Nanobody design against a DUF1937 domain-containing protein

The target is a DUF1937 domain-containing protein from Desulfovibrionaceae.

Target sequence: MVRRIYLASPYTSPDEIQCICRYGQVCLMTAQLLREGHLVFSPIAHSHPLAGYGLPVEFEFWQRHCLSFLETWATDLWVLTLWGWEDSRGVNAEIEFARQRGLPVSLINLLGQTEPYHV

Starting nanobody, numbered sequentially along the chain: QVQLVESGGGLVQAGGSLRLSCAASGSVTNFYAMGWYRQAPGKQREVVATSLGPILTHYADSVKGRFTISRDNDKNTVDLQMNNLKPEDTADYYCRAVELLLNDRLYSYWGQGTQVTVSS

Computed backbone of the complex, before any changes:
């Protein structure tokens, strides 16, 4: 069965090196999952390179765009558990959306190990 | 204990080139990221370029196409090739190395800086 994975991850930080590292980390994980034959959409891998083309950086703009993939395309929500992911406004909104729609949620760490997220 | 030592700064005419180098020494043998920052007089420190992993690089918009970051993990060094230098590139340049800790937190080490002056 082919999964269509929405790969949520934290991004925003007052220290821009953390934003850059978070972007790099989810790009590496996205590439790994694609190589393993999964179908993957990462909102951060998608949105980060687009920000330099005059698009808004506000949460609301990207939330609307990215949640449309979670609502209509995704079979699973996976959360990349980078440091501070529990406090991410975007990640928490995506988890709540998935819970309301009965979409399976899993956590995935930097080693690629997954576990179901129950709450 | 980690120490970062920058070298390669100096005075150069506009349009010229410089290569900055940063060598890391101490107890940490591989860094998650290494990069370059700069601070001009009266301005805040800003990112110039960051090398993350084997293929990911990040450049400030003001240096794209002119600067190239490169990294040697065996020597724990990061270099910045700066071409087509402009007077606005005048700044103190600082090396930053980032360690990924066990709980996935990032910890940074900084060098002391090297001065680049671009004359018009």
């Amino acid at each position: 069965m082919v999964r269509r994975i929405y790969l949520a991850s934290p991004y925003t930080s007052p220290d821009e090196i953390q934003c850059i590292c978070r972007y790099g980390q989810v790009c590496l994980m996205t590439a790994q999952l694609l190589r393993e034959g999964h179908l993957v959409f990462s909102p951060i891998a998608h949105s980060h390179p687009l920000a330099g083309y005059g698009l808004p950086v506000e949460f609301e703009f990207w939330q609307r765009h990215c949640l449309s993939f979670l609502e209509t395309w995704a079979t699973d929500l996976w959360v990349l558990t980078l440091w501070g992911w529990e406090d991410s406004r975007g990640v928490n909104a995506e988890i709540e959306f998935a819970r309301q729609r009965g979409l399976p949620v899993s956590l995935i760490n930097l080693l690629g190990q997954t576990e179901p997220y129950h709450v | 204990q980690v120490q970062l030592v920058e070298s390669g700064g100096g005075l150069v005419q506009a349009g010229g080139s410089l290569r900055l180098s940063c060598a890391a020494s101490g107890s940490v043998t591989n860094f998650y990221a290494m990069g370059w920052y700069r601070q001009a007089p009266g301005k805040q420190r800003e990112v110039v370029a960051t090398s993350l992993g084997p293929i990911l690089t990040h450049y400030a918009d003001s240096v794209k196409g002119r600067f190239t970051i490169s990294r040697d993990n065996d020597k724990n060094t990061v270099d910045l090739q700066m071409n087509n230098l402009k007077p606005e590139d005048t700044a103190d340049y600082y090396c930053r190395a980032v360690e990924l800790l066990l709980n996935d937190r990032l910890y940074s080490y900084w060098g002391q800086g090297t001065q680049v002056t671009v004359s018009s």

Every structure and binding outcome here comes from prediction, and nothing has been measured.

Round 1 makes two mutations in the nanobody, Y32F in CDR1 and P54G in CDR2. Y32 rests against the target's C21, while P54 has no consistent contact. The pair outperforms the starting design in silico and becomes the current lead. F32 keeps C21 and adds the target's Q25, and G54 makes no lasting contact. Removing the hydroxyl may let the ring settle more closely against this helix, although a more flexible CDR2 could also contribute.

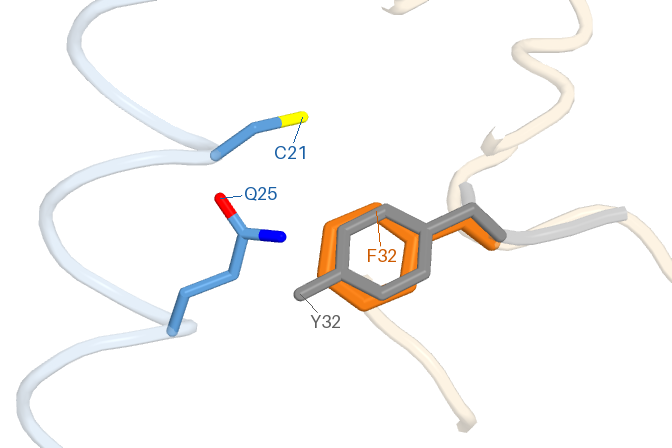
Y32F beside the target's C21 and Q25, with the old side chain in gray, the new one in orange and target residues in blue. Here and below, any dashes link polar atoms that lie close in one sampled model; some don't hold up in repeat predictions, and the text doesn't count them.

Round 2 tries N103R and D104L in CDR3. Both original residues lean on the target's W83, and D104 also meets its L110. The modelled interaction gets much weaker, and the mutations are dropped. The complex can no longer be placed reliably, so there are no new contacts to interpret. Replacing two compact polar residues with bulkier ones may disturb the loop, but neither can be blamed individually.

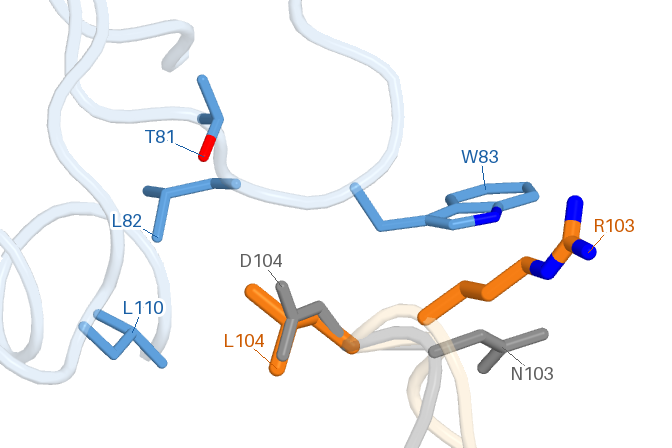
N103R and D104L with the target's T81, L82, W83 and L110.

Round 3 changes L100, a CDR3 residue that only grazes the target's Q25 and L110, to isoleucine. L100I is predicted to strengthen binding and joins the current lead. I100 brushes the same residues, so the contacts do not explain the gain. Branching closer to the backbone might help hold the loop in a useful shape.

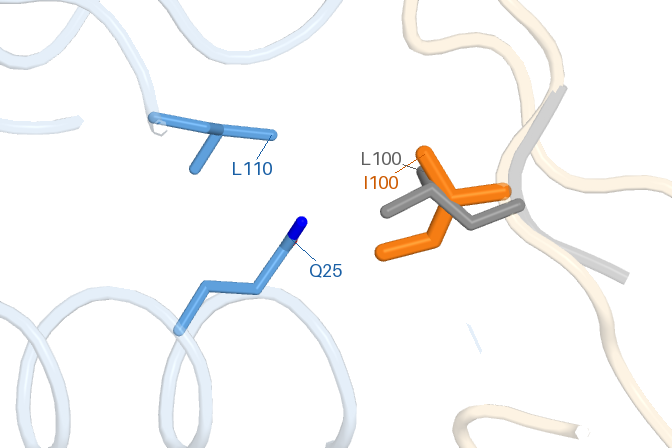
L100I with the target's Q25 and L110.

Round 4 pairs V28I in CDR1 with Y107L in CDR3, at positions that have no regular contact with the target. Predicted binding stays about the same, and neither mutation is kept. The new side chains also stay off the target, which fits the neutral result.

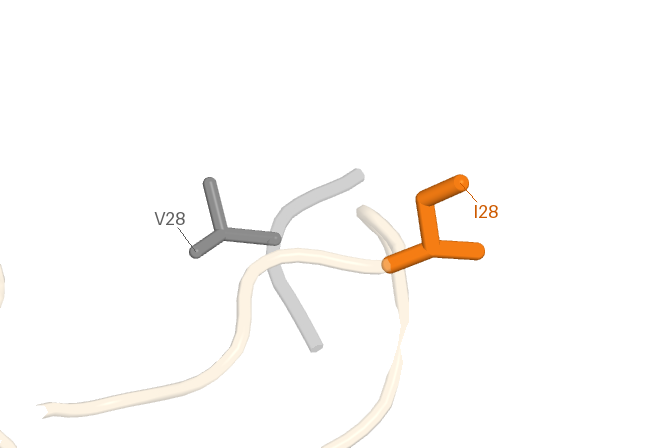
V28I, with the old binder overlaid on the new pose and no target residue near enough to draw.

In round 5, A33L enlarges a CDR1 alanine that lightly touches the target's C21. The variant underperforms the current lead by a wide margin in silico, and A33 stays. No dependable binding pose emerges. The likely reason is lack of room: a methyl group fits beside the target helix, where leucine may push the surfaces apart or crowd the nanobody's own side chains.

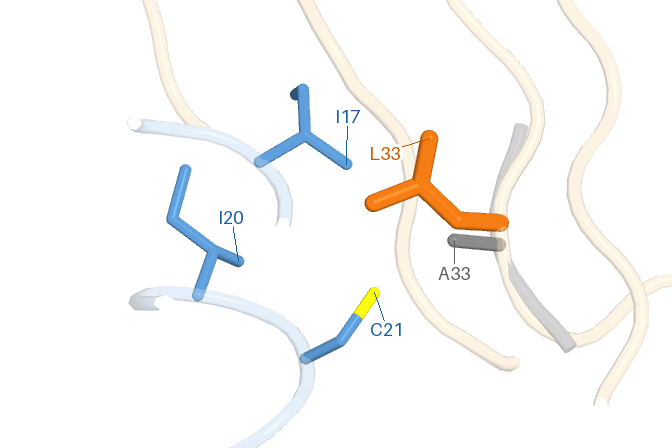
A33L with the target's I17, I20 and C21.

Round 6 restores the original tyrosine through F32Y. In the current lead, F32 lies against the target's C21, Q25 and L28. The mutation is predicted to weaken binding greatly and is discarded. Y32 keeps C21 and Q25 and forms a hydrogen bond to the Q25 backbone, but loses L28, while the nanobody's D104 closes in on the target's W83. The hydrogen bond apparently cannot repay the lost nonpolar contact and the cost of taking a hydroxyl out of water. Because this mutation is made alone, it also supports a real role for Y32F in round 1.

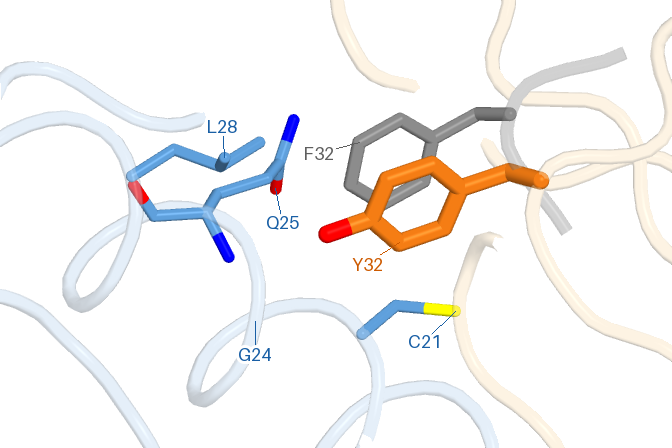
F32Y with the target's C21, G24, Q25 and L28.

Round 7 combines F32L with D104E. F32 covers the target's C21, Q25 and L28, and D104 skims its T81, W83 and L110. The modelled interaction gets weaker, so the current lead stands. L32 holds C21 and Q25 but misses L28, and E104 sits against L110. Leucine may be too small to span the patch that phenylalanine covers, though the longer acid at 104 could share responsibility.

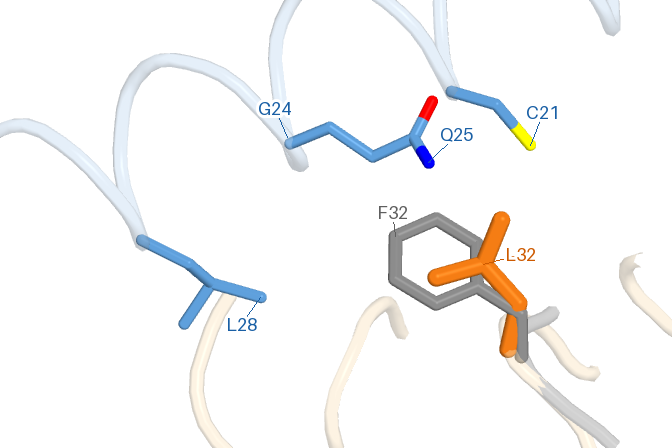
F32L with the target's C21, G24, Q25 and L28.

Round 8 introduces N103D, where the asparagine now makes only glancing contact with the target's W83. The variant performs about as well as the current lead in silico and is not adopted. D103 touches W83 just as lightly. The two side chains are nearly the same shape, and this position seems to tolerate a negative charge.

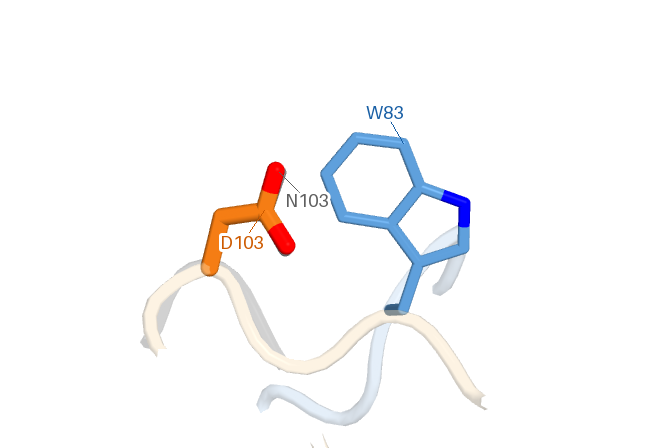
N103D beside the target's W83.

Round 9 makes V28I on its own, again at a CDR1 position that stays clear of the target. The modelled interaction is essentially unchanged, and valine is retained. I28 finds no partner either, so an extra methyl group probably has nothing to contribute here.

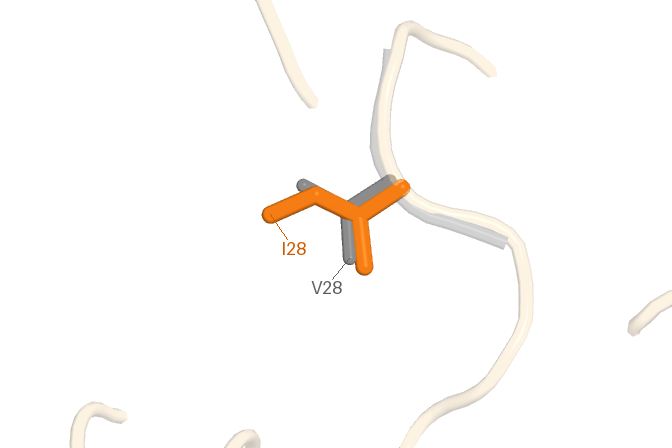
V28I, with no target residue close enough to be shown.

Round 10 applies H58V to a CDR2 histidine that rests on the target's I20. There is no clear effect on predicted binding, and H58 remains. V58 keeps the I20 contact, suggesting that this spot needs some nonpolar surface more than it needs the imidazole ring.

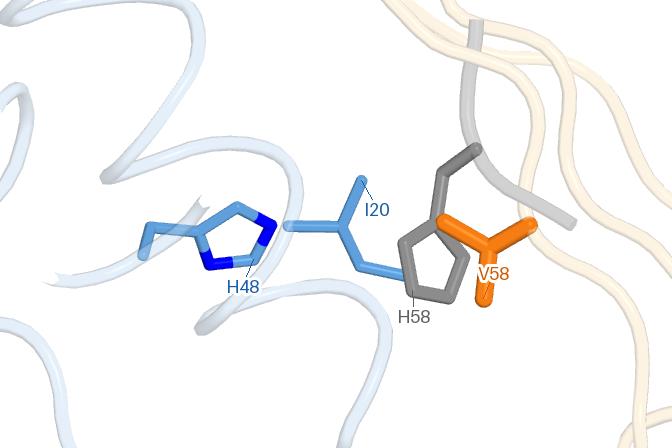
H58V with the target's I20 and H48.

Round 11 brings R96K and D104W into CDR3. R96 forms a salt bridge with the target's D15 and lies along its I17, while D104 sits at the fringe of the target's T81, W83 and L110. Together they are predicted to weaken binding severely, and both are set aside. The prediction yields no trustworthy pose. Lysine keeps the charge but lacks arginine's reach and flat guanidinium group, and tryptophan adds considerable bulk to the loop, so either could be the cause.

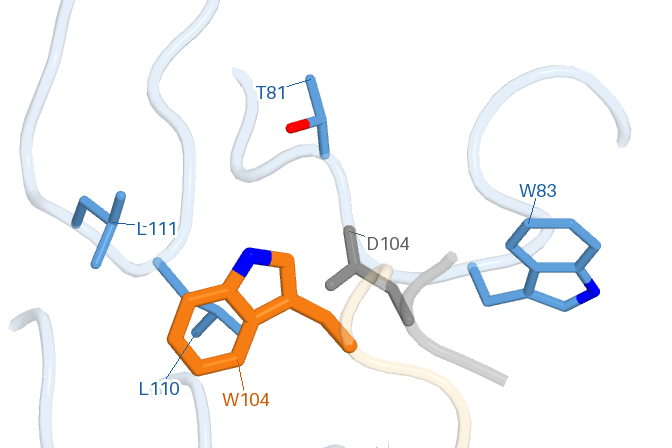
D104W with the target's T81, W83, L110 and L111.

Round 12 removes a CDR2 side chain with I55G, at a position where isoleucine contacts the target's L28. The modelled interaction gets stronger, and this variant becomes the current lead. G55 has no lasting contact, but the rest of the interface shifts: the nanobody's F32 gains the target's G24, framework residue V47 gains its I20, and T50 in CDR2 loses its I17. The isoleucine may have been propping the nanobody away from the helix, or glycine may let the loop relax. A residue that touches the target is not necessarily helping.

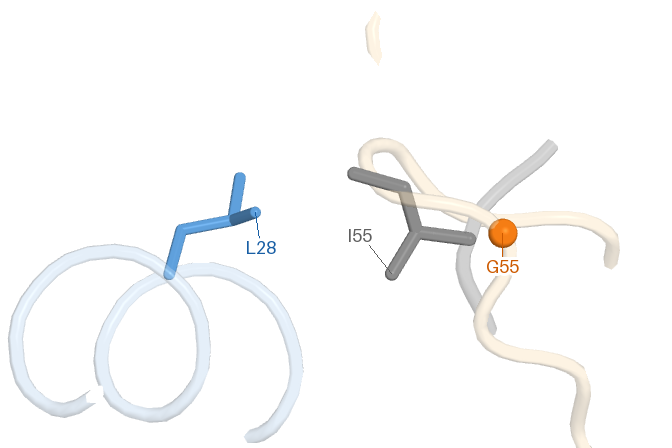
I55G beside the target's L28.

Round 13 puts F32Y and A33L together in CDR1. F32 now spans the target's C21, G24, Q25 and L28, with A33 just reaching C21. This design badly underperforms in silico and goes no further. It has no reliable pose, as with A33L alone. Each mutation already caused a large loss separately, and the altered CDR2 does not appear to make room for the pair.

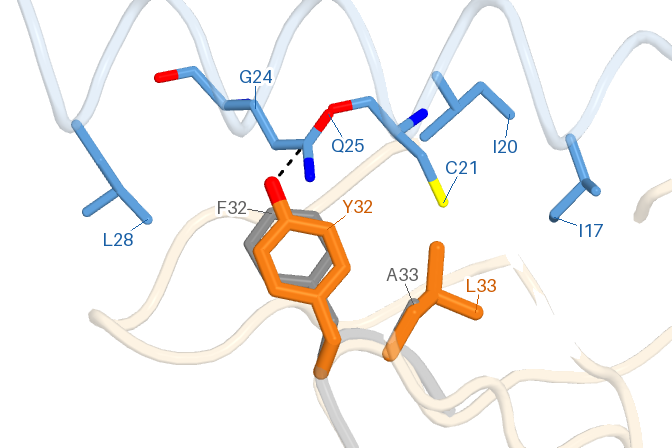
F32Y and A33L with the target's I17, I20, C21, G24, Q25 and L28.

Round 14 tests F32W with R96P. F32 holds the same stretch of target helix, and R96 has its salt bridge to the target's D15 and its contact with I17. The combination is predicted to weaken binding and is not carried forward. W32 keeps all of phenylalanine's partners, while P96 keeps I17 but cannot form the salt bridge. Elsewhere, the nanobody's Y37 gains contact with the target's I17 and a hydrogen bond to its backbone, and N103 settles onto the target's W83, but V98 loses the target's I17 and I100 loses its Q25. The missing salt bridge and a rearranged CDR3 are plausible causes, although the larger ring cannot be cleared.

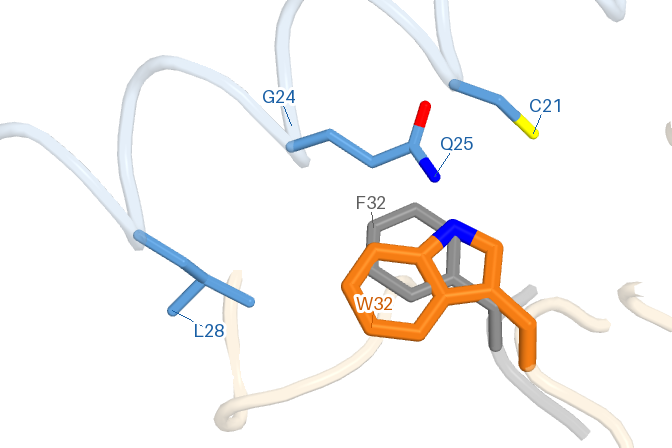
F32W with the target's C21, G24, Q25 and L28.

Round 15 makes G53S and G54P in CDR2, where both glycines graze the target's L28. The variant underperforms the current lead in silico, so the glycines stay. S53 still only brushes L28, whereas P54 makes fuller contact with it. Proline may restrict the loop in an unhelpful way, which would agree with round 1, but neither round changes position 54 alone.

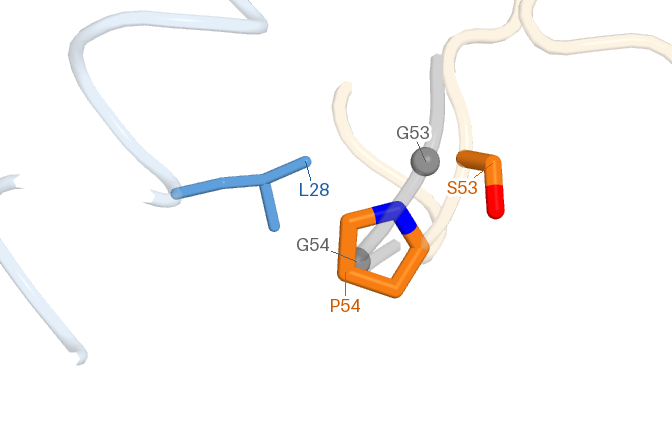
G53S and G54P beside the target's L28.

Round 16 combines G53K in CDR2 with L102E, N103D and D104G in CDR3. Beforehand, G53 skims the target's L28, L102 has no regular partner, N103 lightly touches the target's W83, and D104 grazes its T81, W83 and L110. The modelled interaction gets stronger, and all four mutations enter the current lead. K53 remains at the edge of L28 and E102 stays off the target. D103 now rests firmly on W83, G104 only brushes it, and the nanobody's L106 gains the target's I17. Glycine may let CDR3 seat more closely, but no single mutation can take the credit, and N103D alone was neutral in round 8.

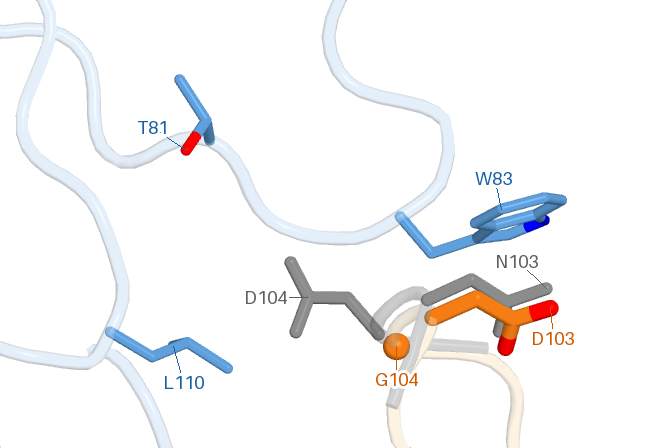
N103D and D104G with the target's T81, W83 and L110.

Round 17 trims T50, which sits against the target's I20, with T50A. In silico the variant neither outperforms nor underperforms the current lead, and threonine is kept. A50 just reaches the target's I17, while the nanobody's L52 loses the target's C21 and L106 loses its I17. These losses do not show in the outcome, which suggests some tolerance in this part of the interface.

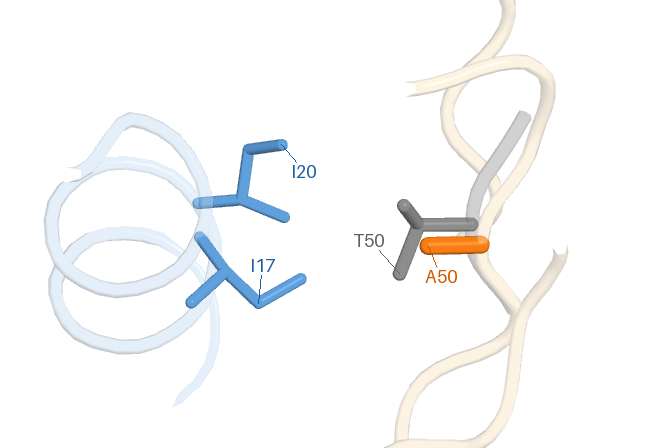
T50A with the target's I17 and I20.

Round 18 makes L106Y in CDR3, where leucine contacts the target's I17, Q18 and C21. Predicted binding holds roughly level, and the mutation is not taken up. Y106 keeps Q18 and C21, gives up I17, and reaches the target's Q25 with a hydrogen bond. The new polar interaction may simply offset the lost hydrophobic one.

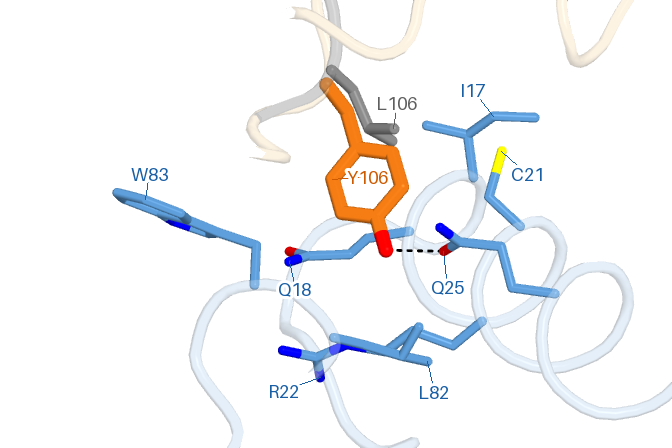
L106Y with the target's I17, Q18, C21, R22, Q25, L82 and W83.

The best design overall is the one from round 16, carrying Y32F, G53K, P54G, I55G, L100I, L102E, N103D and D104G. It far outperforms the starting nanobody in silico, and its interface is predicted with confidence.

Final sequence: QVQLVESGGGLVQAGGSLRLSCAASGSVTNFFAMGWYRQAPGKQREVVATSLKGGLTHYADSVKGRFTISRDNDKNTVDLQMNNLKPEDTADYYCRAVEILEDGRLYSYWGQGTQVTVSS

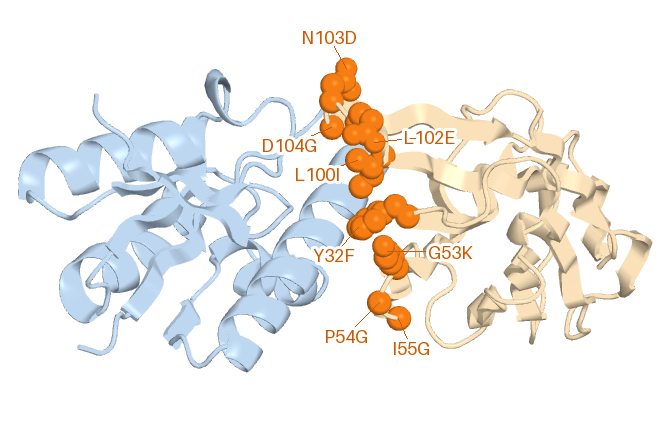
The whole final complex, with the target in pale blue, the nanobody in pale orange and side chains that differ from the start as orange spheres.

The predictions favor a binder that covers the target's helical surface from E16 to L28 with mostly nonpolar side chains. The clearest preference is for phenylalanine at nanobody position 32, across the target's C21, G24, Q25 and L28, with a small alanine beside it at 33. In CDR2, T50, L52 and H58 gather around the target's I20, L52 also meets its C21, and L56 lies on its Y23 and C27, while framework V47 meets its E16. In CDR3, R96, V98 and L106 cover the target's I17, I100 meets its Q25, and D103 and R105 rest on its W83. Arginine is the cautious choice at 96, although it was never changed alone and its salt bridge to the target's D15 is not among the final contacts.

The models also favor isoleucine over leucine at nanobody position 100 and glycine over isoleucine at 55, with less certain support for glycine at 54 and 104. Positions 28, 50, 58, 103 and 106 accept the single substitutions V28I, T50A, H58V, N103D and L106Y with little predicted effect. They argue against tyrosine at 32 and leucine at 33, and more tentatively against larger residues at 104, which were only tried alongside other mutations. On this target, a close fit along the helix is predicted to matter more than added bulk or an extra hydrogen bond.